The target was a DUF559 domain-containing protein from Blastococcus sp. DSM 46838, possibly just one domain of it. The site lay along its C-terminal helical region and a neighboring stretch nearer the N-terminus, and the binder was a nanobody. All structures and binding outcomes described here were computed, and none came from an experiment.

Target sequence: MALADGLAGSPQETRLRLLLHRSELPRPVAQFVVRTGDGFVARVDFGWPDRKVAVEYEGVWHGRRPQQVAADRRRLNRLREAGWIVVFVTAEDLHQPGLLVARVASALAP

Starting nanobody: DVQLVESGGGLVQPGGSLRLSCAASESISNIPLLAWYRQGPGEQRELVAVILRGGRTDYADSVKGRFTISRDNAKNMVYLLMSNLRPEDTAVYYCNRINRGPWGQGTQVTVSS

Structure prediction before any mutation:
């Protein structure tokens, strides 16, 4: 089982968790591990497994190296190949909570 | 289920204004989020503006500063005031709540010289 490399509990991730919790959206599973028949795919910040939707907080990462960018790309490709829609949430998105919740609701729609 | 019926669309010249209305079949005072969406020809439906139960509003960047969403809980109405309209605002406009529900017929807005 590959260890998830994200740090839980950042102030912005906590704001996102509370925003999602208090919304009219179905309840997500925090820190959900995505798996397929081929094994582990990724651990996502918030997931709706029945709809294959993930929401992830995307912090600004200063000094990212090319291998880290490539690894992020491969992870996203694996999630997409497993049928998942991933919605990335930035700090700016948290200032517009209504738009953010509506965007996640659209991703949850069939 | 709350039924939402859109009206107020029409043909308008660039730079013009329109006010769209959305009539709800039952009380909207307890609905956490109401929104306007639009769908242009051959395009996917996109979110335009939202209004929260407490009155806070948020707008898509493409309409910020030009559109104003409001709600009148006593009349069970949601409004979208559109100013400085552009041809790219041409679309069918829909009112809906945050969760999926039945979409109304929408109201056509056409911005053309």
């Amino acid at each position: 089982m590959a260890l998830a490399d994200g740090l839980a509990g950042s102030p912005q991730e906590t704001r996102l968790r509370l925003l999602l919790h208090r919304s009219e959206l179905p309840r997500p599973v925090a820190q959900f591990v995505v798996r397929t028949g081929d094994g582990f795919v990724a651990r996502v910040d918030f997931g709706w497994p029945d709809r294959k939707v993930a929401v992830e907080y995307e912090g600004v990462w200063h000094g990212r190296r090319p291998q880290q960018v490539a690894a992020d790309r491969r992870r996203l490709n694996r999630l997409r190949e497993a049928g998942w829609i991933v919605v990335f949430v930035t700090a700016e998105d948290l200032h517009q909570p209504g738009l953010l919740v509506a965007r996640v609701a659209s991703a949850l729609a069939p | 289920d709350v039924q939402l019926v859109e009206s107020g669309g029409g043909l308008v010249q660039p730079g013009g204004s329109l006010r769209l209305s959305c009539a709800a079949s039952e009380s909207i005072s307890n609905i956490p989020l109401l929104a306007w969406y639009r769908q242009g020809p051959g395009e996917q439906r996109e979110l335009v503006a939202v209004i929260l139960r407490g009155g806070r509003t948020d707008y898509a960047d493409s309409v910020k500063g030009r559109f104003t969403i409001s709600r009148d809980n006593a009349k069970n109405m949601v409004y979208l005031l559109m100013s400085n309209l552009r041809p790219e605002d041409t679309a069918v406009y829909y009112c809906n709540r945050i969760n999926r529900g039945p979409w109304g017929q929408g109201t056509q807005v056409t911005v053309s010289s």

Numbering runs sequentially along each chain, without an antibody scheme. In the starting model, the nanobody's L33 (CDR1), V50 and L52 (CDR2) gathered around target G98, while its framework L47 lay against target L99 and A102. In CDR2, R56 and D58 hydrogen-bonded to the backbone of target H95 and G98, respectively. The nanobody's P32 met target E24, and its I98 (CDR3) covered target V101, A102 and A105. Each mutant was compared with the reference, the best design up to that point, which was initially this one. All edits were to the nanobody.

The combination of L33M, R56K and D58T was predicted to destabilize the complex. The mutant had no reliable docked position. Both CDR2 side chains that had bonded to the target backbone were shortened, a plausible cost, although no single edit could be blamed.

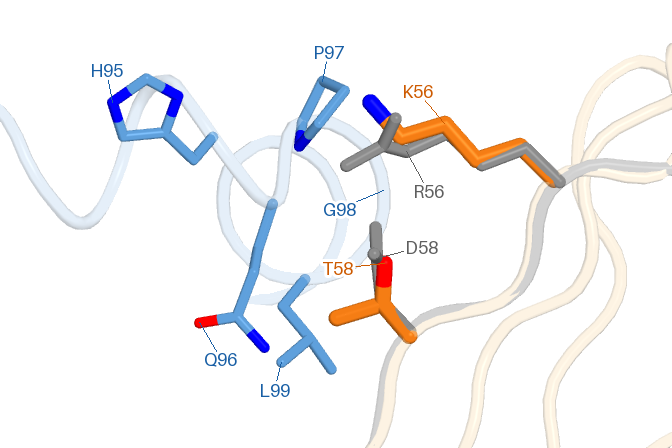
D58T and R56K overlaid on the reference pose near target H95 to L99, with old side chains in gray, new ones in orange and target residues in blue. The close-ups each come from a single predicted structure, whose polar contacts are dashed; the discussion ignores those that don't recur across predictions.

P32L, D58V and I98L together were computed to be unfavorable. Valine could not reproduce the aspartate's hydrogen bond to target G98, and the other edits reshaped side chains facing target E24 and the helix around A102. The model did not settle on a placement, leaving these effects unresolved.

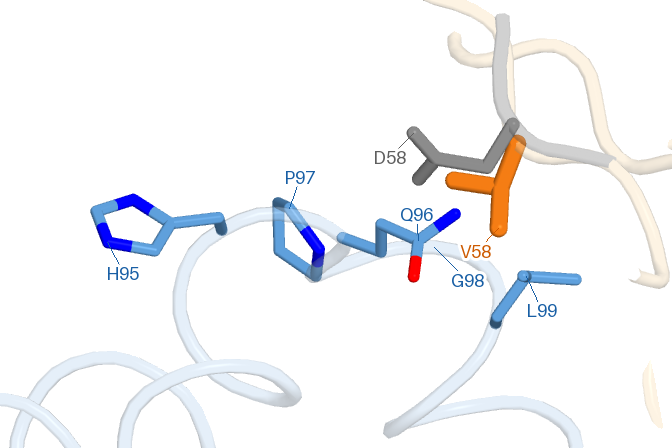
D58V overlaid on the reference pose beside target H95 to L99.

D58P alone was predicted to destabilize the complex. The aspartate had touched target Q96 and L99 as well as bonding to G98. Proline has no polar side-chain group and restricts the backbone, and either property could explain why docking became uncertain.

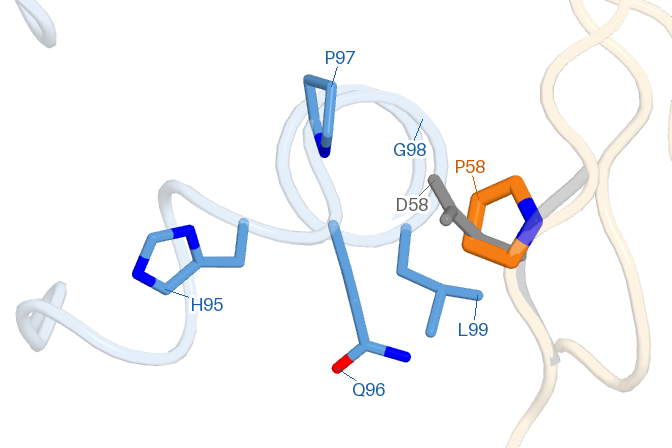
D58P overlaid on the reference pose near target Q96, G98 and L99.

For R56G, the computed effect was unfavorable. Glycine removed the side chain that had rested against target P97 and reached the backbone of H95. No dependable pose remained, suggesting that the arginine helped secure this edge of the site.

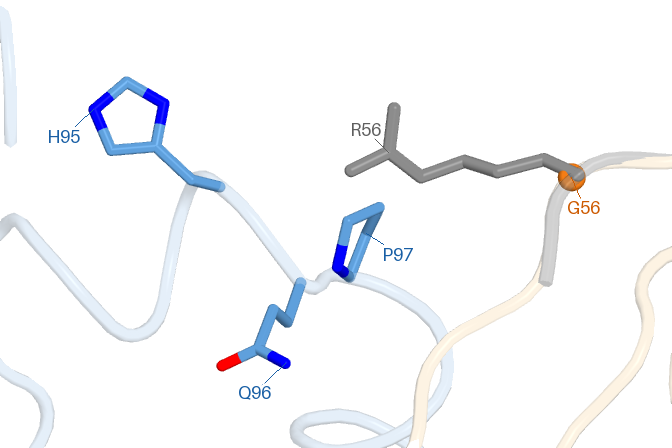
R56G overlaid on the reference pose beside target H95, Q96 and P97.

A mutant carrying N30S, P32K and R100H was predicted to destabilize the complex. Of the three original residues, only P32 had made a steady contact, with target E24. Lysine might have complemented that acid, but it also replaced a rigid proline in CDR1, and no well-defined complex emerged to show which edit mattered.

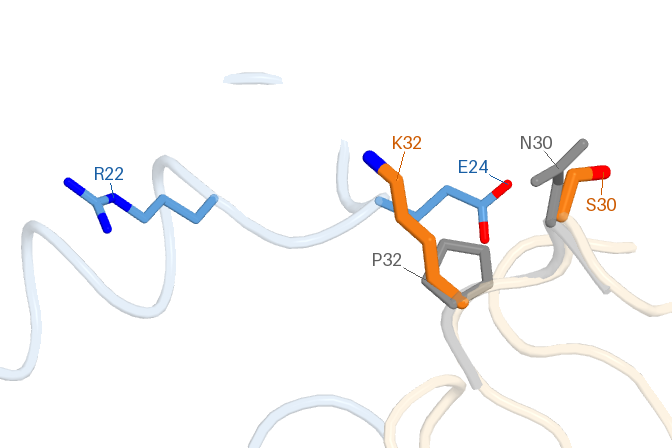
P32K and N30S overlaid on the reference pose near target R22 and E24.

N99D, in CDR3, was computed to be unfavorable. The asparagine had no lasting contact to lose, and the mutant could not be placed with confidence. Repulsion between the added carboxylate and target E24 was a possible cause.

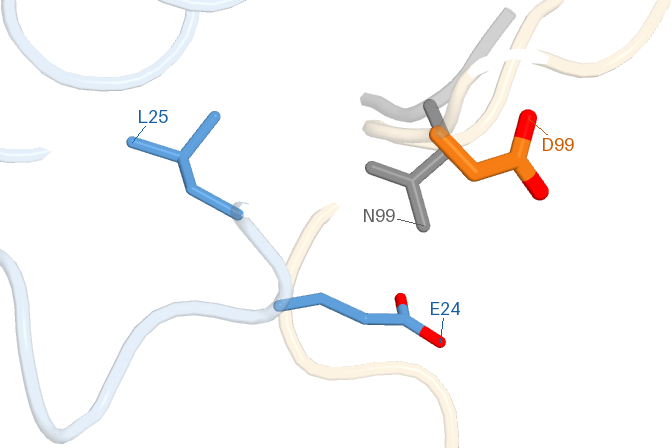
N99D with target E24 and L25.

With D58F, the prediction was a destabilized complex. Phenylalanine offered a large nonpolar surface near target L99 but could not keep the hydrogen bond to G98. The uncertain docking suggested that hydrophobic bulk was no substitute for that bond.

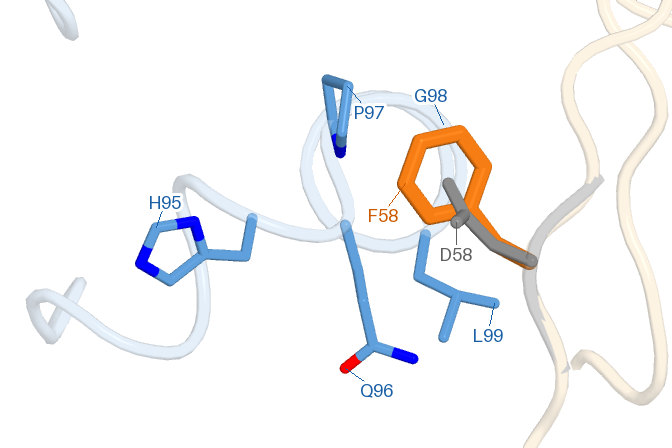
D58F overlaid on the reference pose beside target H95 to L99.

D58Y was computed to be unfavorable. Tyrosine can hydrogen-bond, yet it gave no trustworthy pose. Its hydroxyl, at the far end of a rigid ring, was probably ill placed for the target backbone that the aspartate had reached.

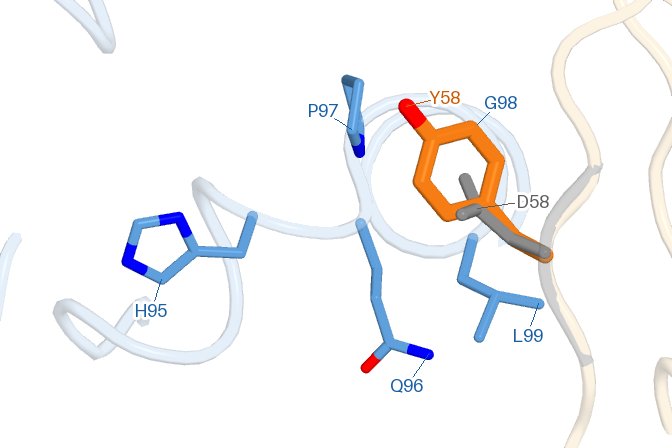
D58Y overlaid on the reference pose near target Q96, G98 and L99.

Combining D58Y with I98W and N99K was predicted to destabilize the complex. Tryptophan was a bulky replacement for the isoleucine lying against target V101, A102 and A105. However, D58Y had left docking unresolved by itself, so the same result here said little about the CDR3 edits.

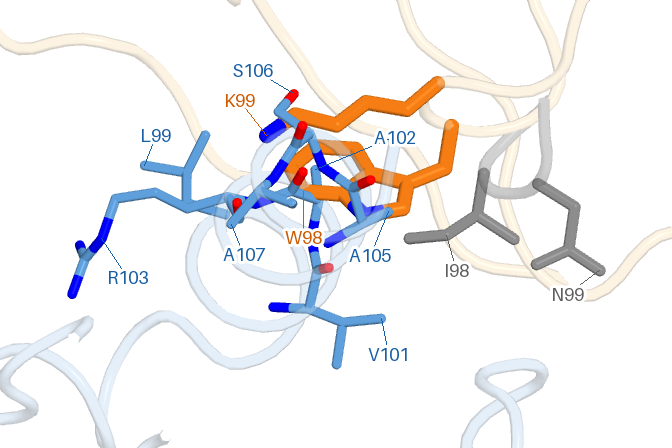
I98W and N99K overlaid on the reference pose near target V101, A102, A105 and S106.

The charge reversal R100E, in CDR3, was computed to be unfavorable. The arginine had no persistent target partner and the mutant had no secure pose, so the contacts did not explain the result.

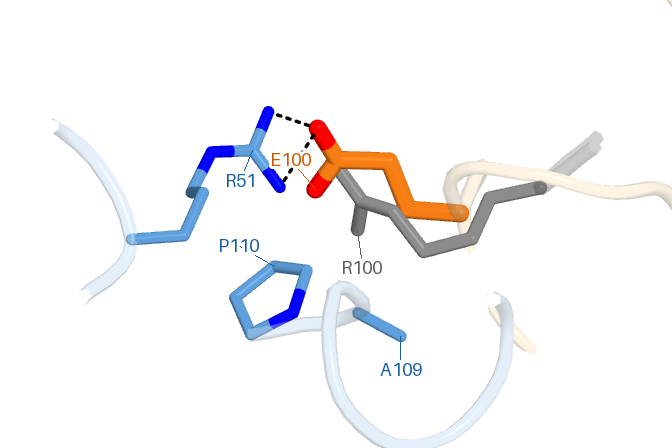
R100E with target R51, A109 and P110.

V50Q, L52S and D58Y, all in CDR2, were jointly predicted to destabilize the complex. The first two put polar groups where nonpolar ones had covered target G98 and, for V50, target L99. Placement was unreliable, but the presence of D58Y prevented a separate judgment on them.

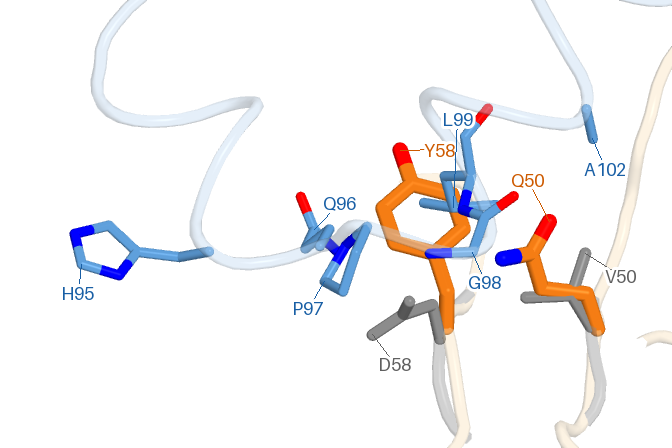
D58Y and V50Q overlaid on the reference pose near target G98, L99 and A102.

The computed effect of L33N was unfavorable, and the starting design remained the reference. Leucine had sat against target G98, whose lack of a side chain lets a partner approach the helix closely. Asparagine is similar in size but polar, so the loss of a clear pose pointed to a preference for nonpolar cover.

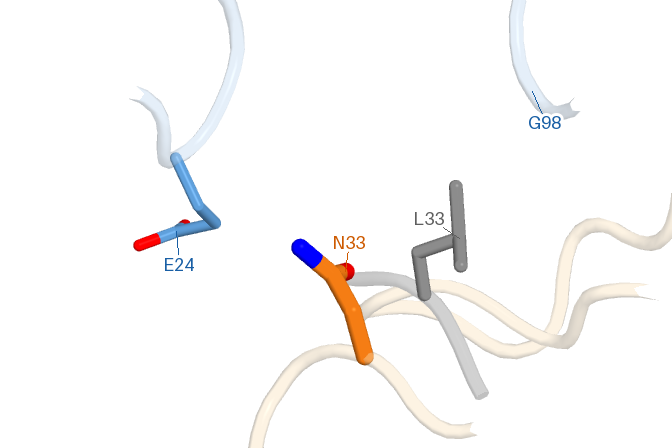
L33N with target E24 and G98.

D58E was predicted to stabilize the complex greatly, and this mutant became the reference. Glutamate kept the hydrogen bond to the backbone of target G98 and added one to that of L99, while its contacts spread to include P97. These residues begin a helix, where exposed backbone NH groups welcome a carboxylate, and the extra methylene probably let the acid reach them better. Elsewhere, the nanobody's R100 gained a salt bridge with target E24.

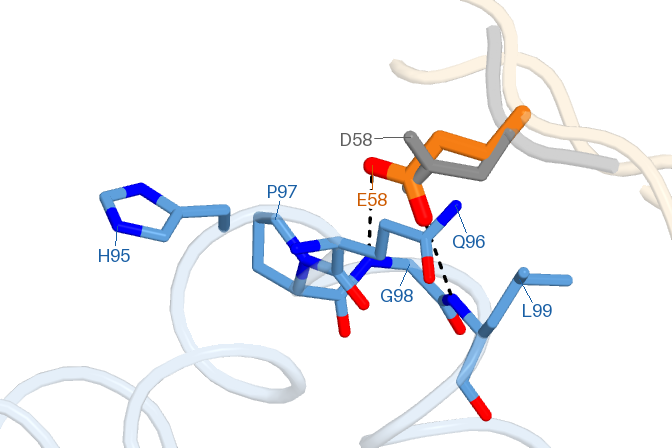
D58E with target H95, Q96, P97, G98 and L99.

L33F, N99G and R100K together were computed to be strongly favorable, and all three joined E58 in the new reference. Leucine had by then been touching target G98 and V101. Phenylalanine kept both and also reached target L19 and S23, spanning the two parts of the site. The nanobody's G99 gave up the asparagine's hydrogen bond to target S106 and only grazed E24, L25 and A105, while its K100 touched target E24 without the salt bridge. Its V50 also lost contact with target L99, and its I98 with target A105. The ring's wider coverage was the likeliest source of the gain, though the edits were not separated.

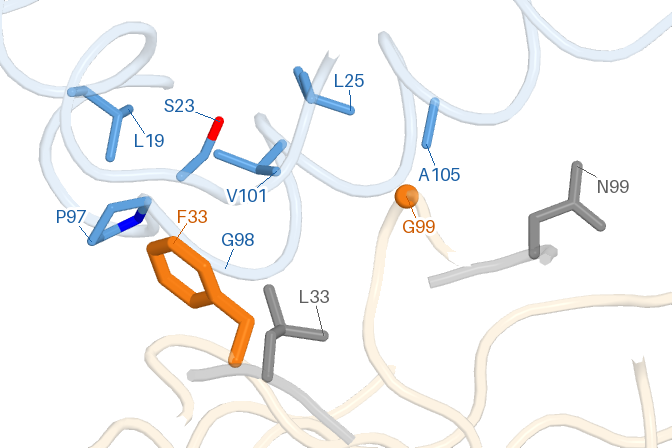
L33F and N99G with target L19, S23, L25, G98, V101 and A105.

E58Y was predicted to destabilize the complex severely. It removed the carboxylate bonded to the backbone of target G98 and L99, and no convincing pose survived. Even with F33 in place, an aromatic ring apparently could not serve at the start of this helix.

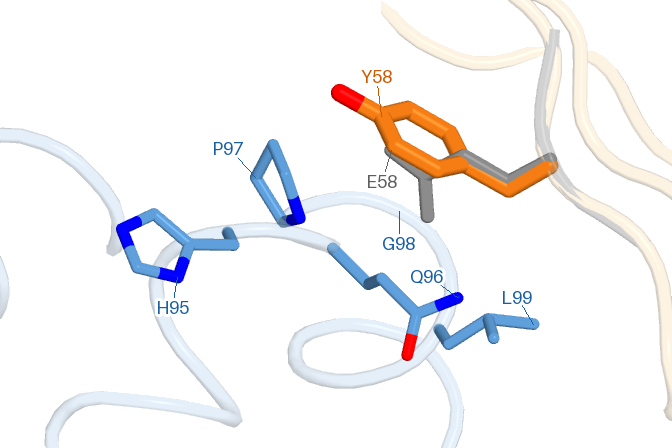
E58Y overlaid on the reference pose beside target H95 to L99.

The set Y59E, G99D and K100V was computed to be unfavorable. Position 59 in CDR2 only brushed target L99, before and after. In CDR3, D99 brought its negative charge close to target E24, while V100 left that residue for target P26 and L108. Replacing a nearby positive charge with a negative one probably hurt, in keeping with the earlier N99D result.

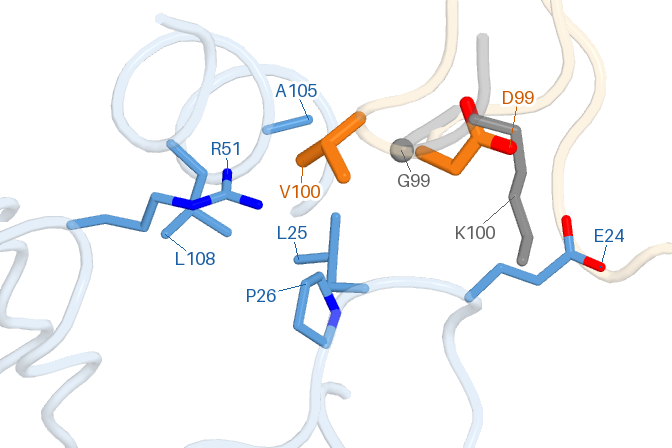
G99D and K100V with target E24, L25, P26 and L108.

F33A was predicted to be highly unfavorable. A methyl group could not span target L19, S23, G98 and V101 as the ring had, and the nanobody no longer docked reliably. This single edit supported the view that the reference depended heavily on F33.

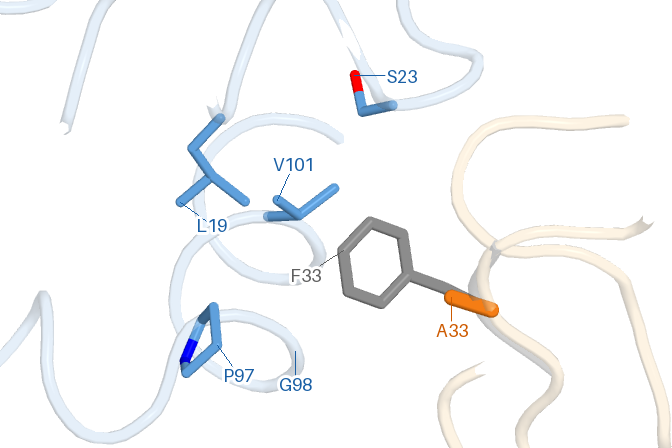
F33A overlaid on the reference pose near target L19, S23, G98 and V101.

F33M, E58Q and K100S in combination were predicted to destabilize the complex. Methionine touched target P97, G98 and V101 but lost L19 and S23. Glutamine preserved both backbone hydrogen bonds, though without the charge or the contacts with target P97 and G98, and serine scarcely reached target E24. The mutant still docked, and any of these losses could have contributed.

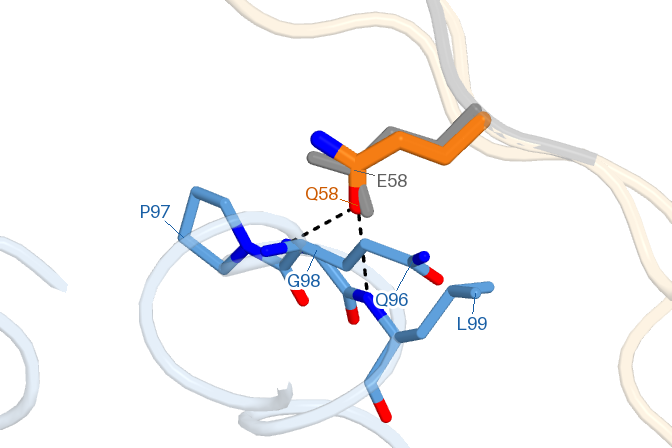
E58Q with target Q96, P97, G98 and L99.

For F33R, the computed effect was strongly unfavorable. Arginine had the length to cross the space but brought a charge to the largely nonpolar patch around target L19, G98 and V101. No stable placement was found, suggesting that size alone was insufficient.

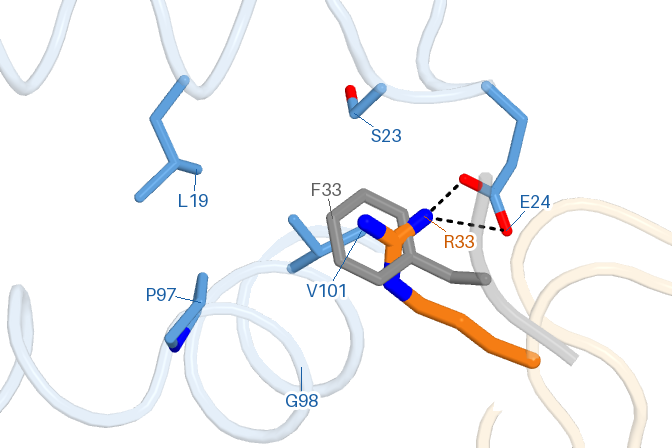
F33R overlaid on the reference pose near target L19, S23, E24, G98 and V101.

The best design overall carried L33F, D58E, N99G and R100K. It was predicted to form a far more stable complex than the starting nanobody, with a confidently modelled interface.

Final nanobody: DVQLVESGGGLVQPGGSLRLSCAASESISNIPFLAWYRQGPGEQRELVAVILRGGRTEYADSVKGRFTISRDNAKNMVYLLMSNLRPEDTAVYYCNRIGKGPWGQGTQVTVSS

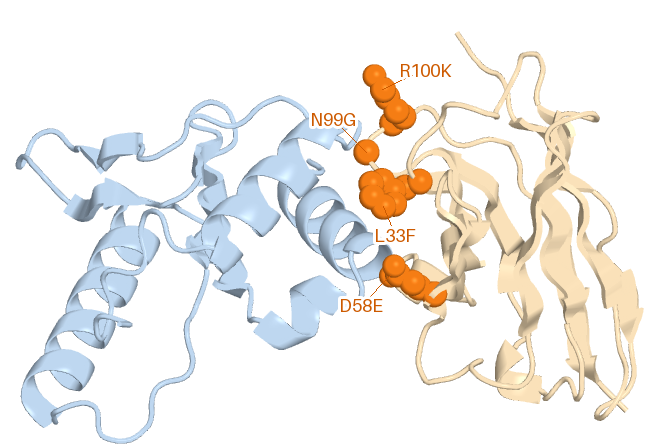
The whole final complex, with the target in pale blue, the nanobody in pale orange and side chains that differ from the start as orange spheres.

The predictions favored a binder built around two positions. Position 58 did best with glutamate, a flexible acid able to bond to the backbone of target G98 and L99, and position 33 with phenylalanine, a broad nonpolar ring linking target L19 and S23 to G98 and V101. Around them, the models favored keeping the nanobody's R56 for the backbone of target H95. Its nonpolar L47, V50 and I98 covered the target helix from G98 to A102, though none was tested alone. Target E24 appeared to suit basic neighbors, forming a salt bridge with the nanobody's R97 and touching its K100 and P32 in the final model. The predictions argued against aromatic side chains or proline at 58, tiny, polar or charged ones at 33, glycine at 56, and acids at 99 or 100 in CDR3.